# Mutating a minibinder against a MoaD/ThiS family protein

The binder covers a surface made of loops and some helix on a MoaD/ThiS family protein from a Chloroflexota bacterium. The patch mixes acidic and basic side chains with glycines and leucines.

Target sequence: MRSRWSLRGDLVRYFDGGDDLRSPEVHMERSMALVFIPALMRPRTGGKDRVEVEGRTLRQVIENLDQMFPGMKALIVTDGGLSPGVALAVNGEPTEEGLLMDVPEGAEVQILPAIGGG

Starting binder, 91 residues: PSYDEALDILQRLLDDYVPGEATYEEFKAKGEKTISQLKGKNKSILKKAFEDALKILKKAPGKKLKKKEKRKNNRKLDKIFKKARKAAAAQ

This is the structural model for those sequences.
């Protein structure tokens, strides 16, 4: 009757019958961050000002964000590094490590305009 | 691969290594393969950047570093690849 959860191809234990069907896959824990989208980029995220994104480094987060909203990586990454005029922070701390900065589970990632003449 | 594609590949390999999703030996092997497939005068620039990165990573292969030391190493790695980008543009 109400088994319409669904289904992106992953097996979800949240089916209403939870008792019968679960994937027994042993999986590495997923690491999710909450990414804050600056106003100028929000048209590319359908107006959302924050999006949950998987990733354990800033690069992984940005690449996964781009898979969700194509075009985001091009705004943030140029030649394998941060684009001019873009800054990133994790839990309010601006990265000095470029895109290698670790993103802990549950972290907040801020995409910000960078001030300065580049 | 092009120089830019190879650089992006190496940076992605670091993204797997830094959070512990890949080992030092996996990074080294895949990075060496990427460099060997690169052609042209820019190869030596990226090869040097890769070798400098290996030196940093070899000092603590697979070791859990304290947060401050990990950030210091990550800044050095980021600087190495920034320099490689600038040096290639200067040629």
């Amino acid at each position: 009757m109400r088994s319409r959860w669904s289904l992106r191809g992953d097996l979800v234990r949240y089916f209403d019958g939870g008792d019968d069907l679960r994937s027994p896959e042993v999986h590495m824990e997923r690491s999710m961050a909450l990414v804050f989208i600056p106003a100028l980029m929000r048209p590319r995220t359908g107006g959302k000002d924050r999006v949950e994104v998987e990733g354990r480094t800033l690069r992984q987060v940005i690449e996964n964000l781009d898979q969700m909203f194509p075009g985001m990586k091009a705004l943030i990454v140029t030649d394998g590094g941060l684009s001019p005029g873009v800054a990133l922070a994790v839990n309010g701390e601006p990265t000095e490590e470029g895109l290698l900065m670790d993103v802990p589970e549950g972290a907040e990632v801020q995409i910000l305009p960078a001030i300065g003449g580049g | 691969p092009s120089y830019d594609e190879a650089l992006d590949i190496l940076q992605r390999l670091l993204d797997d290594y830094v959070p512990g999703e890949a080992t030092y030996e996996e990074f080294k092997a895949k990075g060496e393969k990427t460099i060997s497939q690169l052609k042209g005068k820019n190869k030596s620039i990226l090869k040097k950047a890769f070798e400098d990165a290996l030196k940093i990573l070899k000092k603590a292969p697979g070791k859990k570093l304290k947060k401050k030391e990990k950030r210091k190493n990550n800044r050095k790695l980021d600087k190495i690849f920034k320099k490689a980008r600038k040096a290639a543009a200067a040629q």

At the start, binder helix 1 lies against target T57, R59 and Q60, while helix 4 follows the target loop running from E93 to D102. All structures and outcomes here come from a computational model, so they are plausible predictions that no experiment has checked. Each design is made from the best one so far, called the parent.

## 1. What do D8E in helix 1 and R75E in helix 4 do?

Result: Predicted affinity is lower, and the parent stays. Binder D8 has no steady partner, whereas R75 lies against target E96 and E97 and forms a salt bridge with E96. The model cannot place the mutant reliably. Repulsion between E75 and the acidic loop is a likely cause, though the two mutations are not separated.

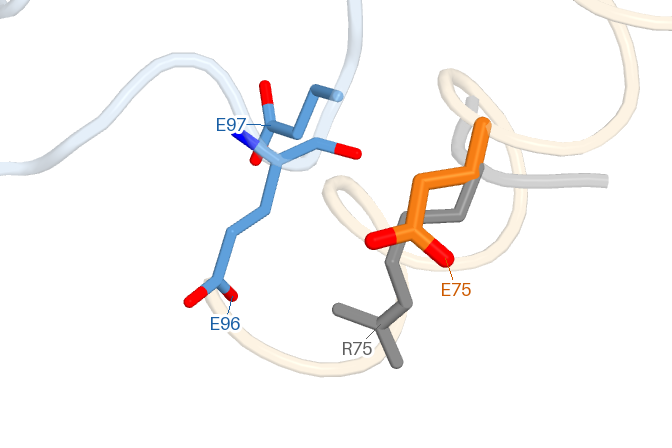
R75E beside target E96 and E97, with the old side chain gray, the new one orange and target residues blue. Each close-up shows one of several predicted models, with close polar atoms joined by dashes; some don't hold up in repeat predictions, and the text doesn't count them.

## 2. How does a design with R12H, D16S and R71N fare?

Result: It is far less likely to bind, by the model, and is dropped. In the parent's helix 1, R12 sits near the similarly charged target K73, and D16 only grazes target Q60. In helix 4, R71 forms salt bridges with target E93 and E97. Neutral asparagine cannot replace these, which may help explain why no dependable binding arrangement emerges.

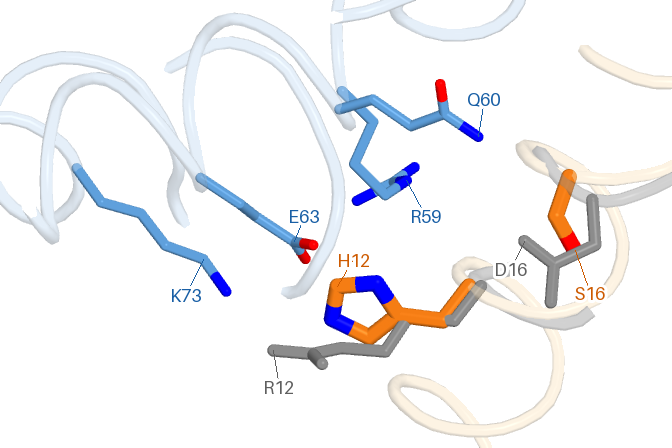
R12H and D16S, overlaid on the parent's pose, near target R59, Q60, E63 and K73.

## 3. What happens with D15E in helix 1?

Result: The design has lower predicted affinity and is set aside. Binder D15 hydrogen-bonds to target T57, forms a salt bridge with R59 and makes a backbone hydrogen bond with Q60. The mutant's placement is uncertain. Glutamate keeps the charge but adds a methylene group, so this site seems sensitive to length.

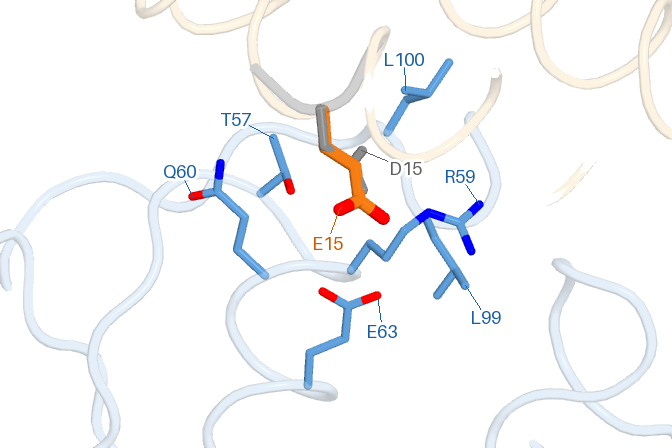
D15E, overlaid on the parent's pose, among target T57, R59, Q60 and L100.

## 4. What is the effect of E21L in helix 2?

Result: By the model, binding is less likely, so E21 remains. This binder glutamate pairs with target R56, a salt bridge that leucine cannot form. Its loss plausibly explains the outcome, although there is no trustworthy mutant complex to inspect.

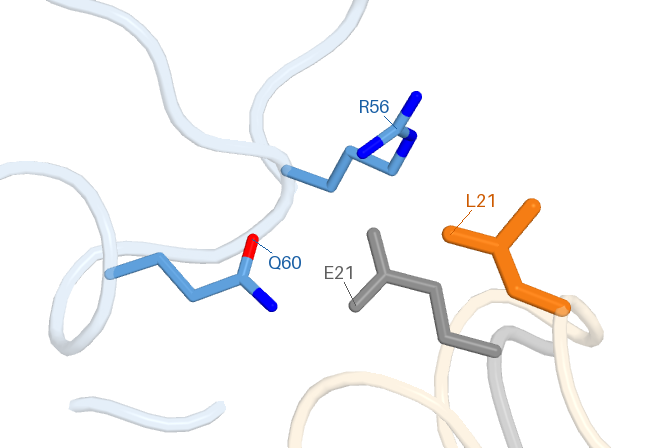
E21L near target R56 and Q60.

## 5. What comes of pairing D15S with D78E?

Result: Predicted affinity is higher, and this design becomes the parent. In helix 1, S15 gives up aspartate's salt bridge but still touches target R59 and hydrogen-bonds to it. In helix 4, the longer E78 reaches target G98 as well as E97. Some contacts disappear, including the bridge from binder R75 to target E96. The gain may come from either mutation or both.

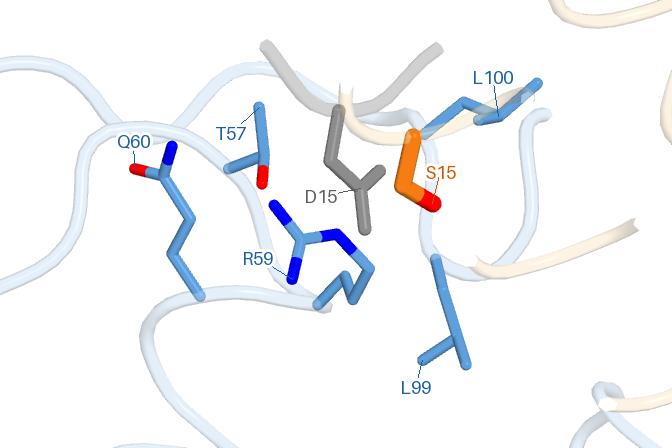
D15S among target T57, R59, Q60 and L100.

## 6. How do D16E, K70E and L77R act together?

Result: Predicted affinity is much lower, and none is kept. In the parent, D16 of helix 1 pairs with target R59, while in helix 4, K70 pairs with target D102 and L77 rests on target L100. The mutant finds no convincing fit. Putting an acid opposite an acid and a charge into a hydrophobic contact could each contribute.

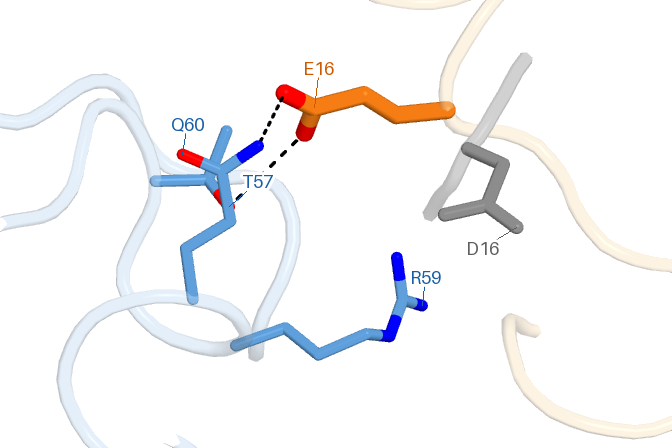
D16E near target T57, R59 and Q60.

## 7. What about L7F, S15I and E21D?

Result: The model makes this design far less likely to bind, so the parent stands. Binder L7 touches target D79, S15 hydrogen-bonds to target R59, and E21 engages target R56 and Q60. Phenylalanine adds bulk, isoleucine removes a hydroxyl and aspartate shortens the reach. Without a reliable mutant complex, any of them could be responsible.

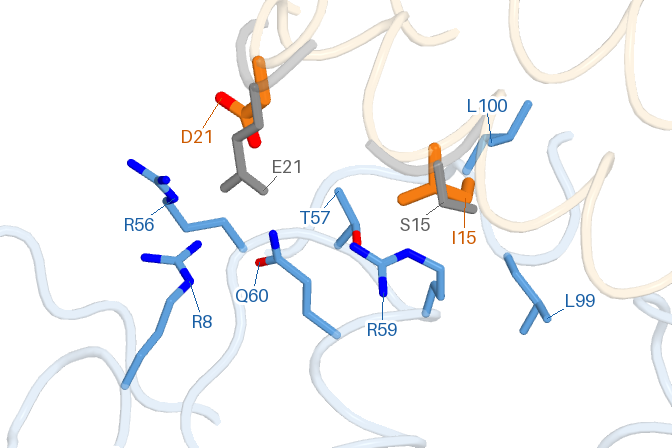
S15I and E21D, overlaid on the parent's pose, near target R56, T57, R59 and Q60.

## 8. Where do Q11M, R12K and R71K lead?

Result: The design is more likely to bind, by the model, and all three mutations carry forward. In helix 1, Q11 hardly reaches target G80, but M11 lies against both G80 and L100, a good setting for a flexible nonpolar chain. Binder K12 keeps the salt bridge to target E63 without arginine's close approach to the charges of target R59 and K73. In helix 4, K71 still touches target E97 but lacks arginine's salt bridges here. Better packing and less repulsion may outweigh that loss.

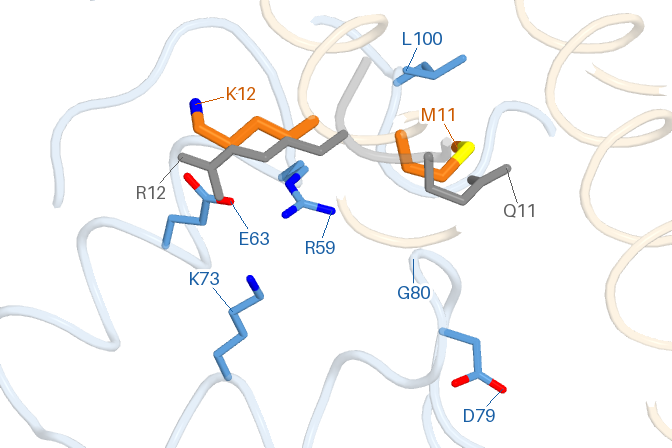
R12K and Q11M with target R59, E63, K73, G80 and L100.

## 9. What does D4K in helix 1 change?

Result: Predicted affinity is higher, making this the new parent. Binder D4 holds a negative charge close to target D79. Lysine keeps the contact without forming a salt bridge, so relief of repulsion is the likely benefit. Elsewhere, binder D8 and R85 gain contacts with target G80 and G81 respectively, while the losses include binder E21's bridge to target R56.

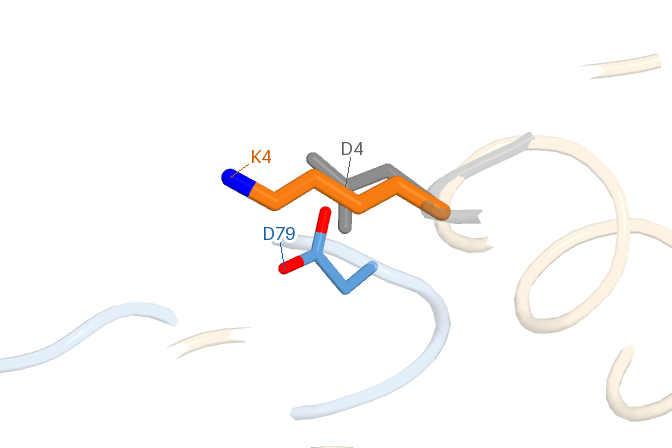
D4K beside target D79.

## 10. How does the design respond to S15D and K71F?

Result: Its predicted affinity is far lower, and both mutations are discarded. Restored in helix 1, D15 adds a hydrogen bond to target Q60, but binder D8 loses its hold on target R59 and G80. In helix 4, K71 bridges to target E93 in this parent, whereas F71 merely leans on target E96 and E97. The lost charge pairs may explain the decline.

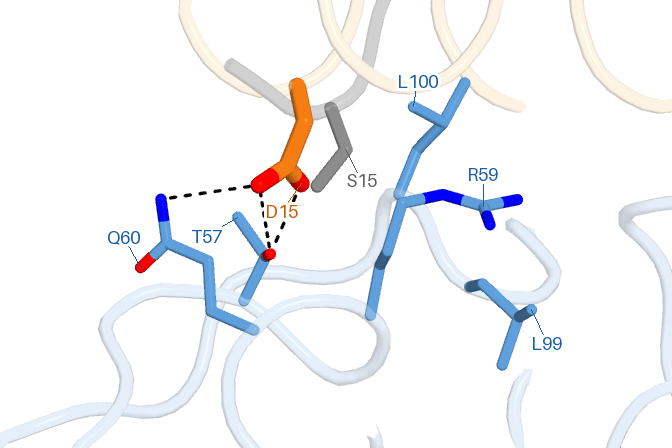
S15D among target T57, R59, Q60 and L100.

## 11. What follows from R75K in helix 4?

Result: Predicted affinity is essentially unchanged, and the parent keeps R75. Both side chains touch target E96 and form a salt bridge with it, suggesting that positive charge matters more here than the group carrying it.

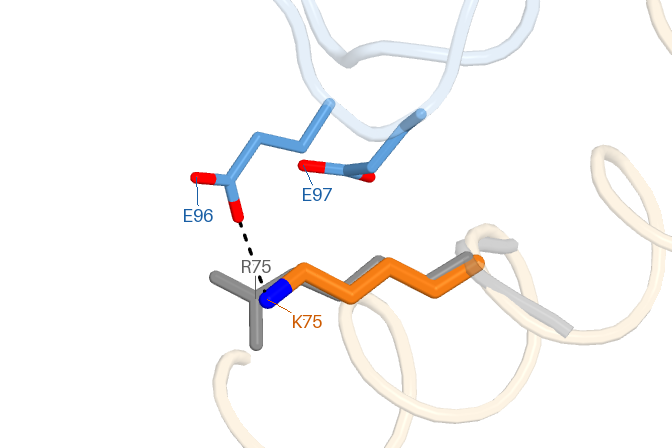
R75K beside target E96 and E97.

## 12. What does K70S in helix 4 do?

Result: Binding becomes much less likely, by the model, and K70 is retained. This lysine lies against target D102 and forms a salt bridge with it, while serine makes no lasting contact. Helix 1 contacts also shift, with binder S15 losing its hydrogen bond to target T57. The bridge appears to be worth more than any repulsion from nearby target R56.

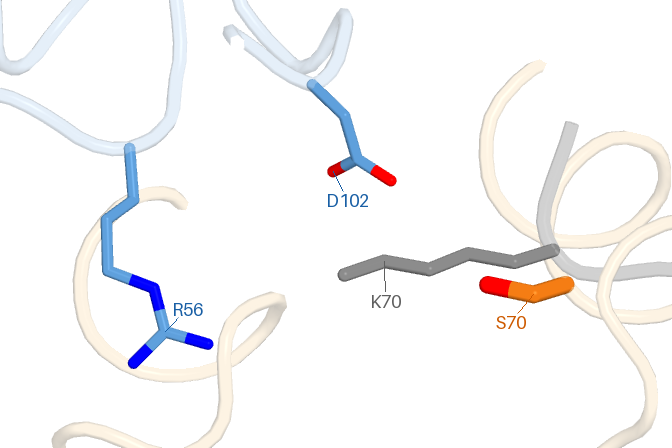
K70S near target R56 and D102.

## 13. How does E26L in helix 2 turn out?

Result: Predicted affinity is much lower, so the mutation is dropped. Binder E26 has no consistent contact with the target, yet the mutant cannot be placed with confidence. The contacts do not explain this outcome.

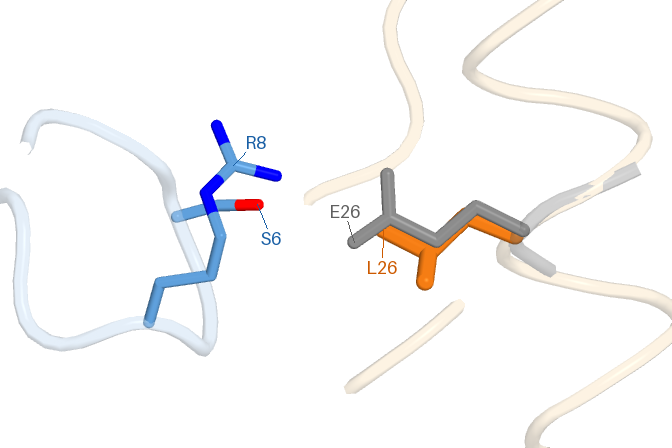
E26L, overlaid on the parent's pose, with target S6 and R8.

## 14. What happens when helix 1 takes L7W and D8P?

Result: The design is far less likely to bind, by the model, and the parent stays. Binder L7 touches target D79, while D8 forms a salt bridge and a backbone hydrogen bond with target R59 and contacts G80. No clear bound arrangement emerges. Proline removes the charge and may distort the helix, and tryptophan may crowd the target loop.

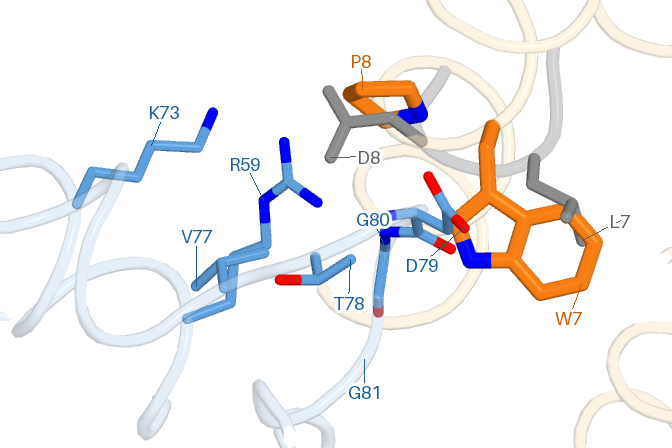
D8P and L7W, overlaid on the parent's pose, near target R59, D79 and G80.

## 15. What is the combined effect of K12N, K70F and R75K?

Result: Far lower predicted affinity rules this design out. In helix 1, N12 hydrogen-bonds to target R59 but gives up the salt bridge to E63. In helix 4, F70 touches target D102 without pairing with its charge, and K75 keeps its bridge to target E96. Since R75K alone changes little, the other two mutations are the likelier causes.

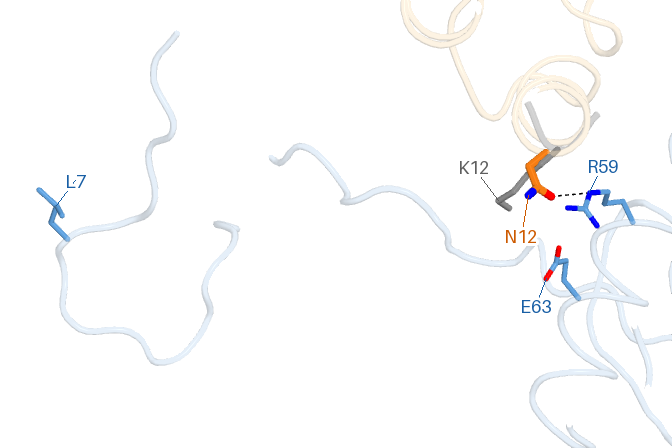
K12N with target L7, R59 and E63.

## 16. How do K4F, L7K and E78T compare with the parent?

Result: The model gives much lower predicted affinity, and none carries forward. In helix 1, F4 and K7 still touch target D79, and K7 adds a hydrogen bond to its backbone. In helix 4, T78 bonds to the backbone of target E97 but no longer reaches G98. Binder R85 gains a salt bridge to target D79, yet contacts from binder D8 to target G80 and from R85 to target G81 vanish. The new polar contacts may not make up for a looser fit against the glycines.

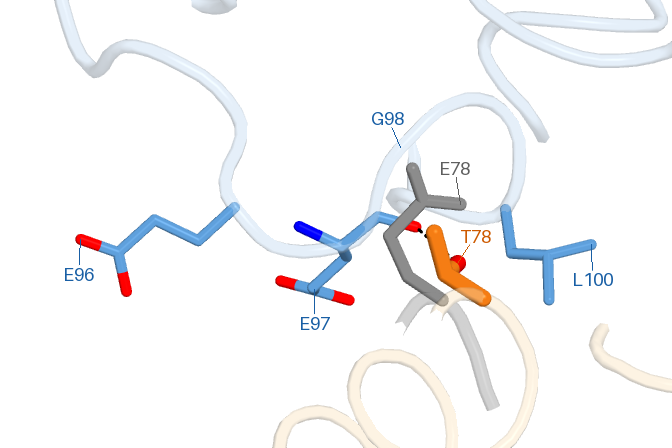
E78T near target E96, E97, G98 and L100.

## Which design is best overall?

Design 9 is best, with far higher predicted affinity than the start and a confidently modelled interface. It carries D4K, Q11M, R12K, D15S, R71K and D78E.

Final sequence: PSYKEALDILMKLLSDYVPGEATYEEFKAKGEKTISQLKGKNKSILKKAFEDALKILKKAPGKKLKKKEKKKNNRKLEKIFKKARKAAAAQ

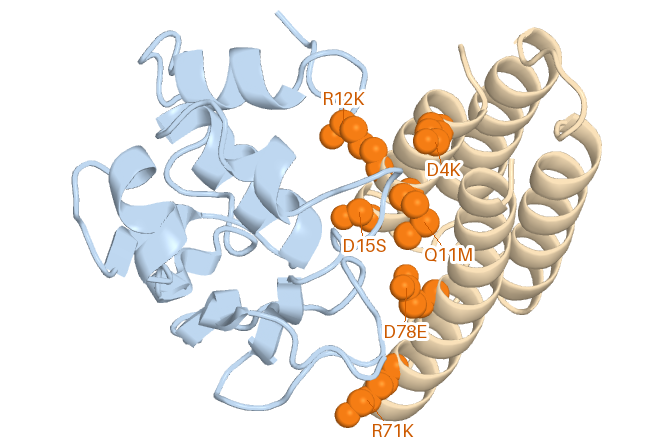
The final complex, with the target pale blue, the binder pale orange and side chains that differ from the start as orange spheres.

## What does this target want from a binder?

The predictions favor positive charges on binder helix 4 facing the acidic loop: K70 for target D102, K71 for target E93, and arginine or lysine at 75 for target E96. Position 70 has the most direct support. Nonpolar binder M11 and L77 cover target L100, beside binder N74, which hydrogen-bonds to the loop, and E78, which reaches target G98.

On helix 1, the predictions favor lysine over aspartate at 4, next to target D79. Binder D8 pairs with target R59, K12 pairs with target E63, and the small, polar S15 hydrogen-bonds to target T57, though the evidence for these choices comes mostly from combined mutations.

Designs fare worse in the model when they remove helix 4's positive charges, put a larger side chain at 15, or replace glutamate with leucine at 21 or 26. Proline at 8 and arginine at 77 also look best avoided, although neither is tested alone.